Q: The target is a bacterial Rrf2 family transcriptional regulator, with this sequence: MRLSTKSRYGTRMLIDIAENYHDGPVSVAEIASRTGISEKYMEKLIRRLKRAGLVLSKRGPKGGHILAKPAGHITVGDVVRALEDWVVLKGCSAGKDACDTCARQNSCPTKIVWEQANAAMFQTLDAYTLQSLLKPGL

The starting minibinder is: SNEEDAAMLKMMINMLKDMEPELRKAKEERGITSPEQLYQYARPYMDPELDDELLRRAAEEMFKILNQ

Computed backbone of the complex, before any changes:
């Protein structure tokens, strides 16, 4: 279970949007210029972040991206859940299909281990909102 | 396009530079002596959807940096 560059760069993108949102939607070109993230890569991440309800897009010459919720209501855990494919453990231990077919809740000896490991990781990640990462003092 | 690949390559090199302390330590401790070994070490930390061939090219550049 590893956090990939998707989580790292997705969080950087959202922080940039949150810091620059005041002047209207933030374009991919503006984010790229400030962060060094390629526009092509950002468009892949934005597609996932939109599907997760974290980003909205506006069309047109003054279009761009905005946060779908206030920065204080988006956690690092929300970003990880949106971007990392291995986070199929959101409701189950390792081996998602094995638990889905088992249906043994109280008799599964490994279920609580994986549930607690998953909960502990997201307890940490969910303690940090995008708001808490803005400005100096990250 | 060639411009898109160049931007992606530059971003991938910067991704590896973000790992520079870890890569220097791994190079010394694991006996990494080639760009391919560096690529294989770094690959699990990278987005699986990134192009492998471009990432190998980025690892070639990063390997040169680590040897400076």
């Amino acid at each position: 279970m590893r956090l990939s560059t998707k989580s790292r760069y997705g969080t950087r993108m959202l922080i940039d949007i949150a810091e620059n949102y005041h002047d209207g939607p933030v374009s991919v070109a503006e984010i790229a210029s400030r962060t060094g993230i390629s526009e092509k890569y950002m468009e892949k991440l934005i597609r996932r972040l939109k599907r997760a309800g974290l980003v909205l897009s506006k069309r047109g010459p003054k279009g761009g991206h905005i946060l779908a919720k206030p920065a204080g209501h988006i956690t690092v855990g929300d970003v990880v859940r949106a971007l990392e494919d291995w986070v199929v453990l959101k409701g189950c231990s390792a081996g998602k299909d094995a638990c889905d077919t088992c249906a043994r809740q109280n008799s599964c000896p490994t279920k609580i281990v994986w549930e607690q490991a998953n909960a502990a990781m997201f307890q940490t990640l969910d303690a940090y909102t995008l708001q808490s990462l803005l400005k100096p003092g990250l | 396009s060639n411009e898109e690949d160049a931007a992606m390559l530059k971003m991938m090199i910067n991704m590896l530079k973000d790992m520079e302390p870890e890569l220097r330590k791994a190079k010394e401790e694991r006996g990494i002596t080639s760009p391919e070994q560096l690529y294989q070490y770094a690959r699990p930390y990278m987005d699986p959807e990134l192009d492998d061939e471009l990432l190998r090219r980025a690892a070639e550049e990063m390997f040169k940096i680590l040897n400076q």

A: All structures and effects described here come from prediction, with no binding measured.

Q: Binder D47 hydrogen bonds with target T5 and Y41 and lies against K6, while binder E49 forms salt bridges with target K44 and R48, near D85. Do you expect D47S with E49K to push affinity up or down?

A: Down, by prediction, so the starting design remains the reference. The variant cannot be placed confidently. Losing two acids and adding a lysine probably suits this basic patch poorly, though neither mutation is tested alone.

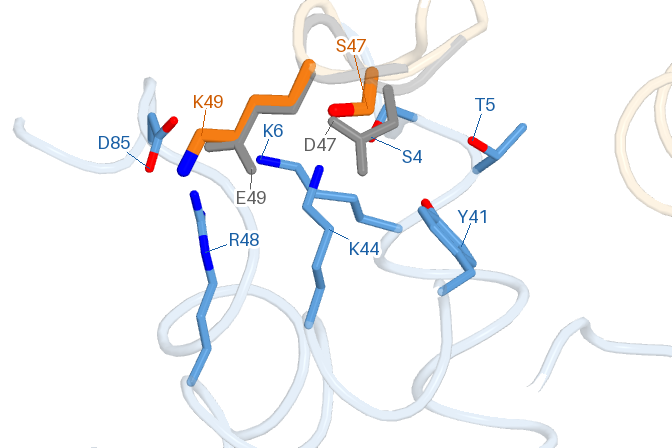
D47S and E49K on the reference pose near target T5, K6, Y41, K44 and R48, with old side chains gray, new ones orange and target residues blue. These views use one predicted model apiece and draw its polar contacts as dashes; the discussion ignores those that don't recur across predictions.

Q: E49F alone replaces the binder acid that pairs with target K44 and R48. Is this variant predicted to bind more strongly?

A: No, it appears to bind more weakly and is dropped. Its pose is uncertain, but phenylalanine cannot form those salt bridges, which may be the cost.

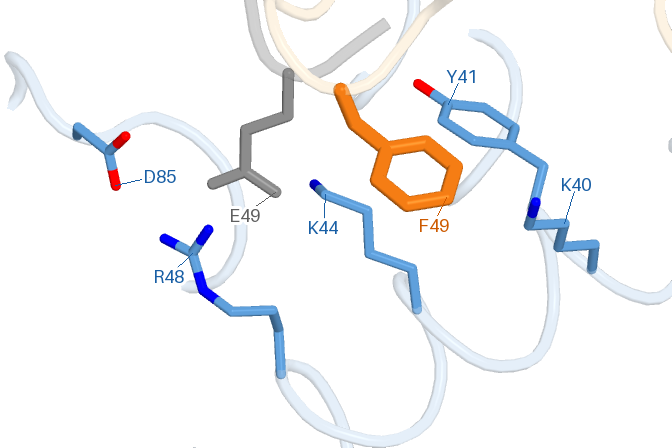
E49F beside target Y41, K44 and R48.

Q: Binder M8, in the first helix, rests against target K40 and Y41. Is M8D harmful or helpful?

A: Helpful, according to the prediction, and it becomes the reference. D8 hydrogen bonds to target S38 and forms a salt bridge with K40. These polar partners seem to suit an acid better than methionine, even though binder M11 loses contact with target Y9.

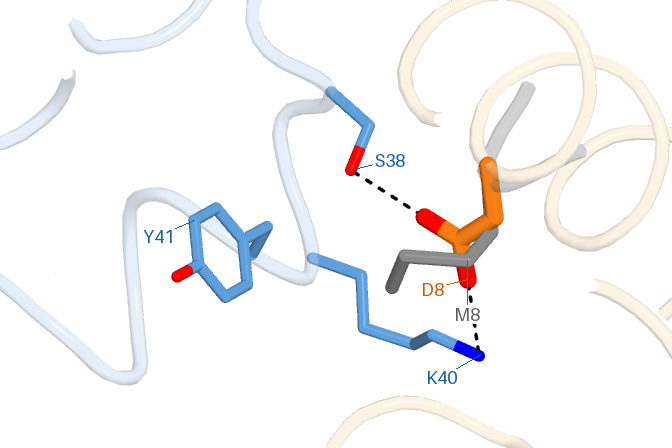
M8D with target S38, K40 and Y41.

Q: Binder D5 has no steady partner, whereas D47 touches target T5, K6 and Y41. Does D5N with D47E leave binding unchanged?

A: No, predicted binding falls sharply, with no reliable pose, and the pair is discarded. The longer glutamate may disturb the hydrogen bonds at 47, but D5N could also contribute.

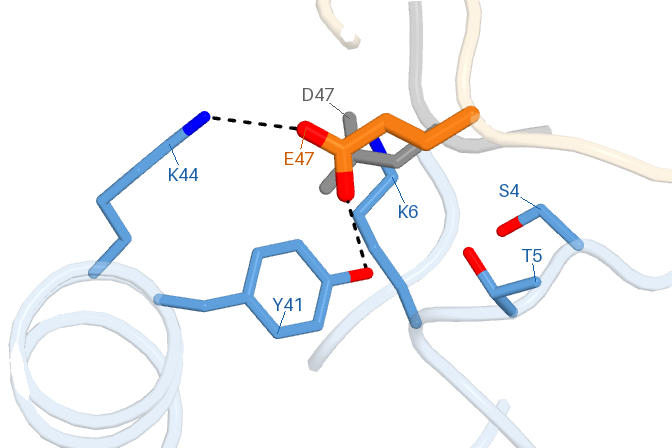
D47E near target T5, K6 and Y41.

Q: Binder Y45, ending the second helix, leans on target R2 and shares a backbone hydrogen bond with T5. Does the Y45T variant outperform the reference?

A: No, they are predicted to perform alike, so tyrosine stays. Threonine loses the R2 contact but keeps the backbone bond, suggesting that the ring adds little.

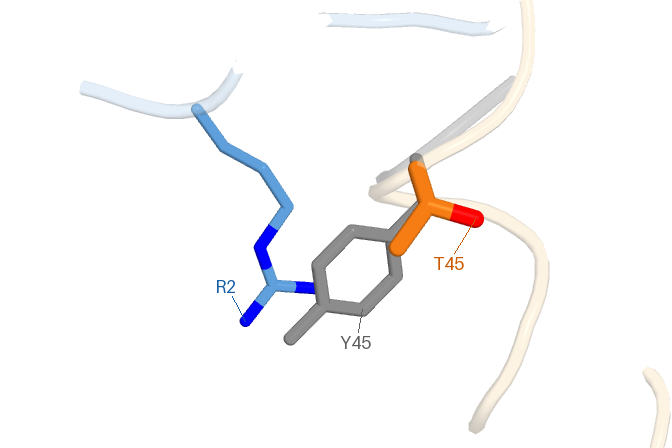
Y45T next to target R2.

Q: Binder E4 only grazes target K40, and M46 in the binder's loop sits against target T5. Which way do E4Y and M46T together move affinity?

A: Far down in the prediction, and neither is kept. Without a trustworthy pose the cause is unclear. A short, branched threonine might cover target T5 poorly, or the lost acid might matter.

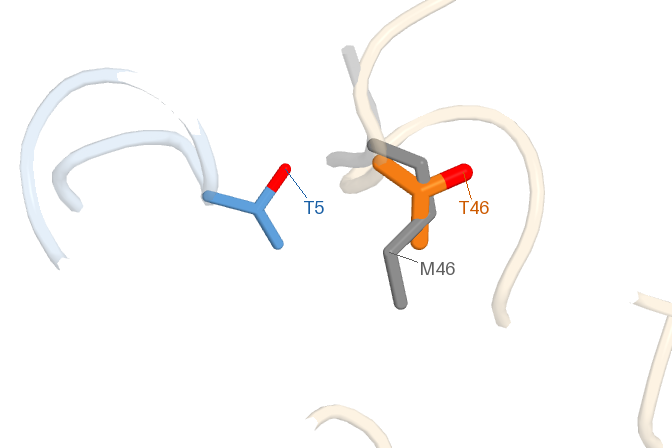
M46T beside target T5.

Q: Y45W puts a larger ring where the binder's tyrosine meets target R2. Is stronger binding predicted?

A: No, it appears comparable, and the reference stands. Like threonine, tryptophan gives up R2 and retains the backbone bond to target T5, so side chain size seems unimportant here.

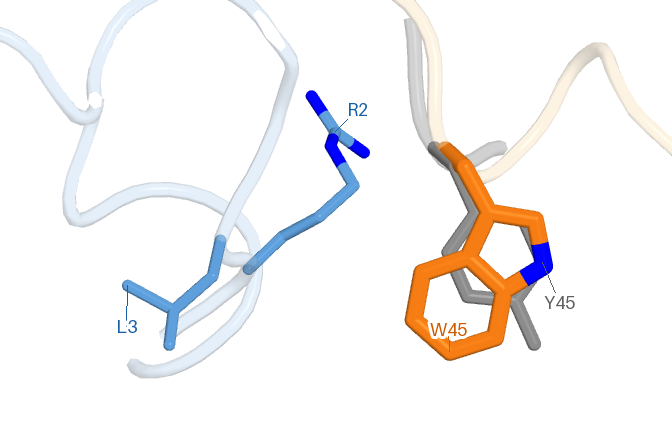
Y45W near target R2 and L3.

Q: In the binder's loop, P48 has no lasting contact and E49 pairs with target K44 and R48. Is P48E with E49F harmful or helpful?

A: Helpful, the prediction suggests, and both join M8D in the reference. Binder E48 forms salt bridges with target K6 and R48, despite the nearby acid D85. Binder F49 nestles among target K6, Y41, K44, L45 and R48, with a backbone hydrogen bond to K44. Binder D47 gains hydrogen bonds to target T5 and the K6 backbone, while binder P44 stops packing against target R2.

Since E49F alone fared worse, context matters. Plausibly, moving the acid to 48 preserves the charge pairing and frees 49 to make nonpolar contacts.

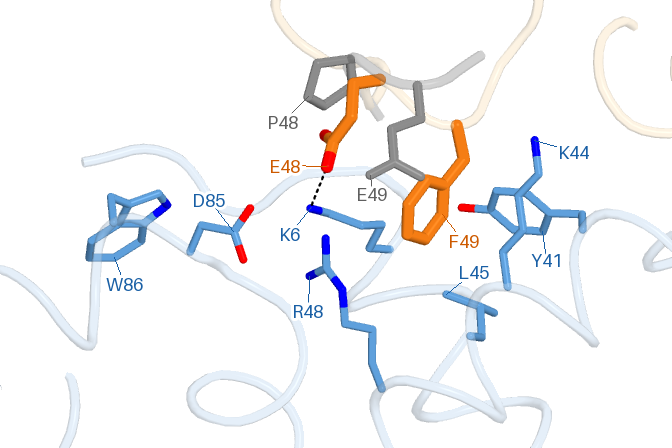
P48E and E49F among target K6, Y41, K44, L45, R48 and D85.

Q: Binder E48 now bridges target K6 and R48, close to D85. Does E48Q leave binding unchanged?

A: No, computed binding drops steeply, so glutamate stays. Glutamine loses both salt bridges and merely brushes target D85. The two side chains are similar in shape, which points to the charge as what counts.

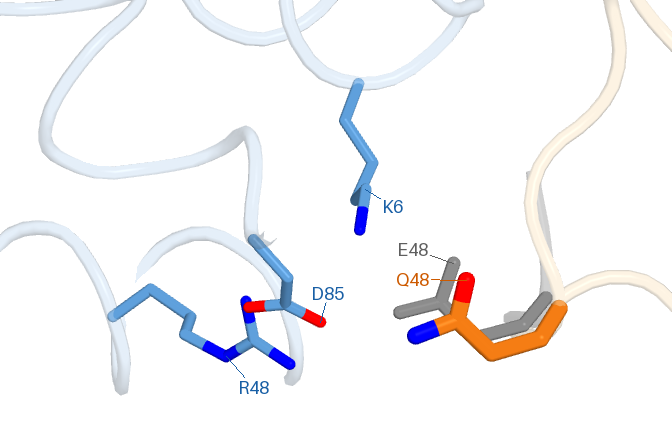
E48Q with target K6, R48 and D85.

Q: E4A removes the binder's faint contact with target K40, and E48K reverses the charge facing target K6 and R48. Does this variant outperform the reference?

A: No, it is predicted to do much worse and is set aside. No dependable pose emerges. Repulsion of the new lysine would fit the E48Q result, although E4A's share is unknown.

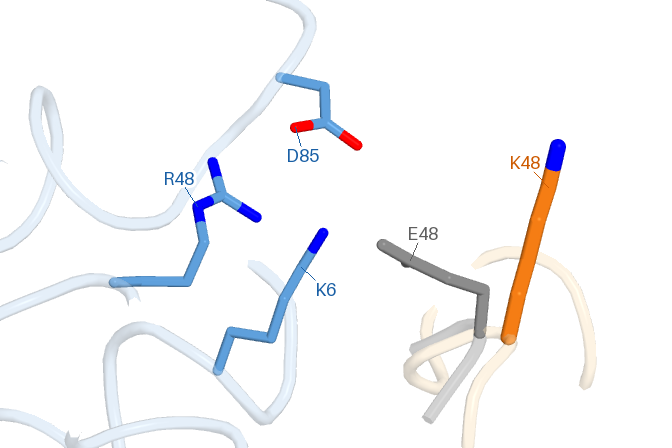
E48K near target K6, R48 and D85.

Q: Binder D8 engages target S38 and K40, and F49 fills the space around target Y41, K44 and L45. Would you expect D8E with F49D to raise or lower affinity?

A: Neither, it seems: the prediction is about level, and the reference is retained. Binder E8 keeps the bond to target S38 but only packs against K40. Binder D49 and D47 both form salt bridges with target K44, while D47 loses its recently gained hydrogen bonds and E48 its link to target R48. New charge pairing may offset the losses, though the two mutations cannot be separated.

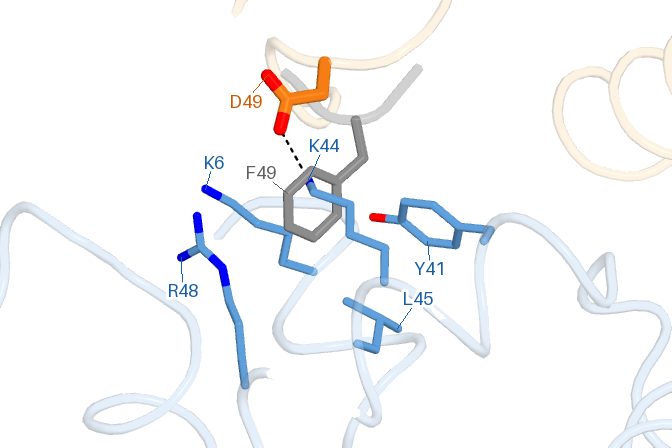
F49D among target K6, Y41, K44, L45 and R48.

Q: D8S and E48R replace the binder acids that pair with target K40 and with K6 and R48, respectively. Is this variant predicted to bind more strongly?

A: No, far more weakly, with no convincing placement, and it is dropped. Serine cannot form a salt bridge, and arginine would face positive charges, so both could plausibly hurt.

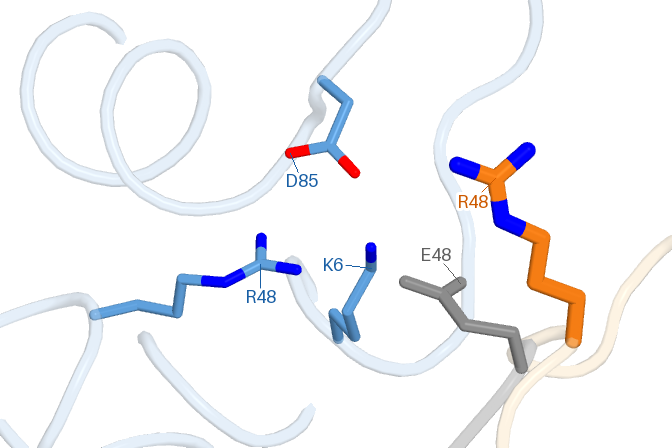
E48R on the reference pose near target K6, R48 and D85.

Q: The binder's F49 touches target K6, Y41, K44, L45 and R48. Is F49M harmful or helpful?

A: Harmful, as modelled, so phenylalanine stays. Methionine keeps target K6, Y41 and K44, including the backbone bond, but misses L45 and R48. It probably covers less surface than the ring, without a compensating salt bridge like aspartate's.

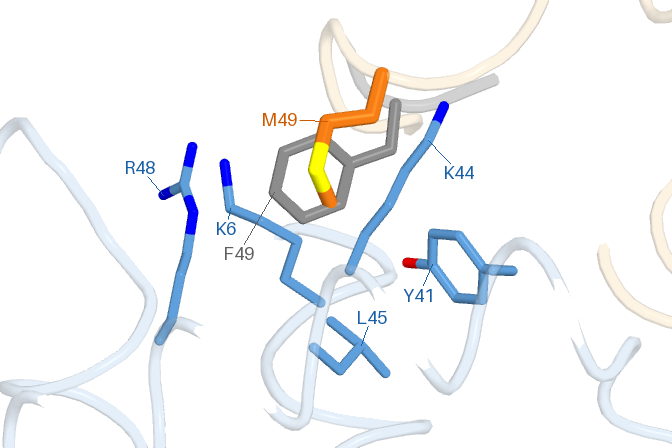
F49M with target K6, Y41, K44, L45 and R48.

Q: Binder D47 hydrogen bonds to target T5, Y41 and the K6 backbone. Does D47E on its own leave binding unchanged?

A: No, expected binding falls a long way and the pose becomes uncertain, so aspartate is kept. With the charge preserved, one extra carbon is probably enough to misalign those bonds. This mutation could by itself explain the earlier result with D5N.

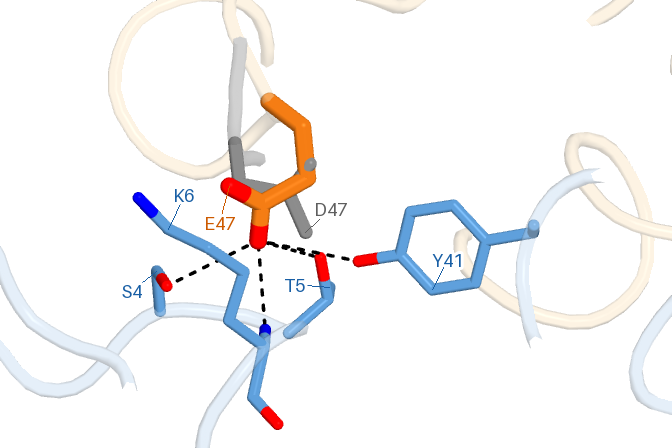
D47E beside target S4, T5, K6 and Y41.

Q: D47L places a nonpolar side chain at that same binder position, against target T5, K6 and Y41. Does it outperform the reference?

A: No, it underperforms badly in the prediction and is not kept. There is no reliable pose to inspect, but leucine's side chain cannot hydrogen bond. This site seems to need both polarity and short reach.

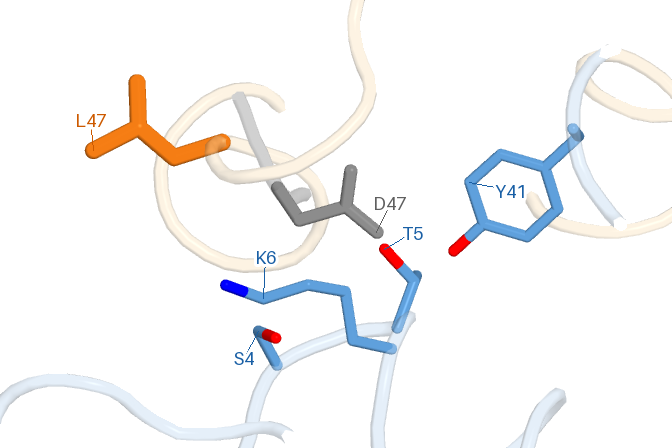
D47L on the reference pose near target S4, T5, K6 and Y41.

Q: D8E lengthens the binder acid at target S38 and K40, and E48I replaces the one at target K6 and R48. Does affinity go up or down?

A: Well down, by prediction, leaving the reference as it is. The variant has no settled pose. D8E was tolerated alongside F49D, and every replacement of E48 has accompanied a large drop, so E48I is the likelier cause.

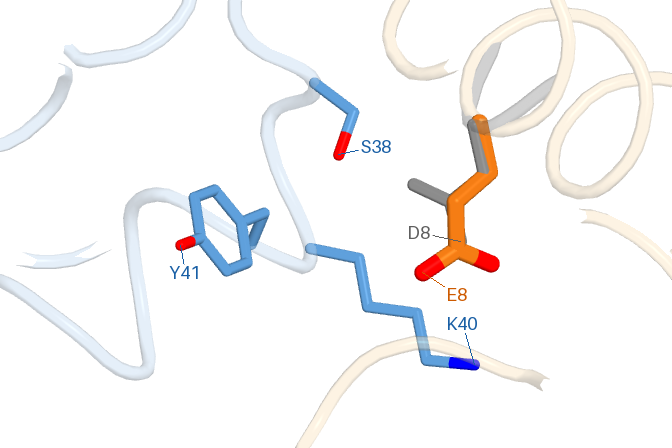
D8E near target S38, K40 and Y41.

Q: In the first helix, binder D18 hydrogen bonds to target Y9 and pairs with R12, while binder E29 has no regular partner. Is D18E with E29R predicted to bind more strongly?

A: Yes, it appears to, and it becomes the reference. Binder E18 keeps both contacts and adds a salt bridge with target R8, probably through its longer reach. Binder R29 still makes no steady contact, but an indirect contribution cannot be excluded.

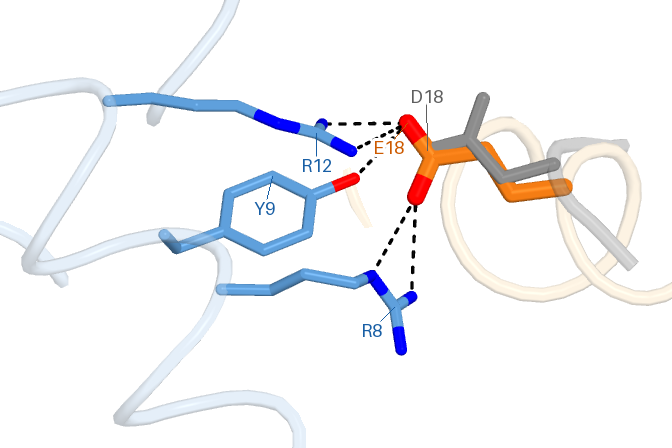
D18E with target R8, Y9 and R12.

Q: Which design is best overall?

A: That variant, carrying M8D, D18E, E29R, P48E and E49F. It is predicted to bind far better than the start, with a confidently modelled interface.

Its sequence is: SNEEDAADLKMMINMLKEMEPELRKAKERRGITSPEQLYQYARPYMDEFLDDELLRRAAEEMFKILNQ

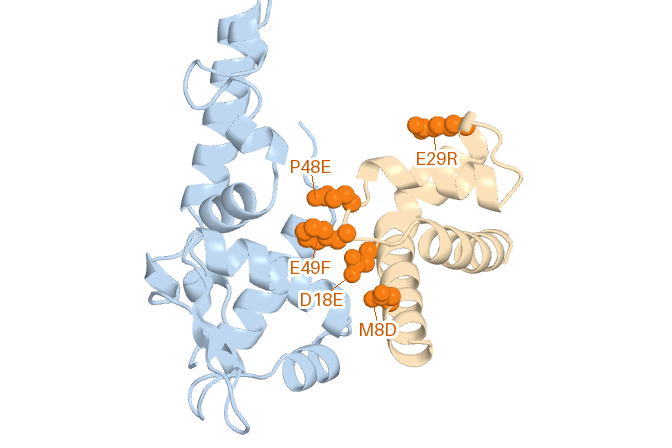
The final complex, with the target pale blue, the binder pale orange and the side chains changed from the start as orange spheres.

Q: What does this target want from a binder?

A: The predictions favor well-placed acids around a nonpolar center. In the binder's loop, they favor aspartate at 47 for target T5, K6 and Y41, and glutamate at 48 for target K6 and R48. With that glutamate present, phenylalanine at 49 does better than methionine, while aspartate holds level in a variant with D8E.

On the binder's first helix, they favor an acid at 8 for target S38 and K40, and probably glutamate at 18 for target R8, Y9 and R12. Binder M11, M15 and L50 pack around target Y41, though none was varied. Binder position 45 tolerates both smaller and larger side chains.

The predictions argue against lengthening D47 or making it nonpolar, removing or reversing the charge at 48, and introducing phenylalanine at 49 without the neighboring glutamate.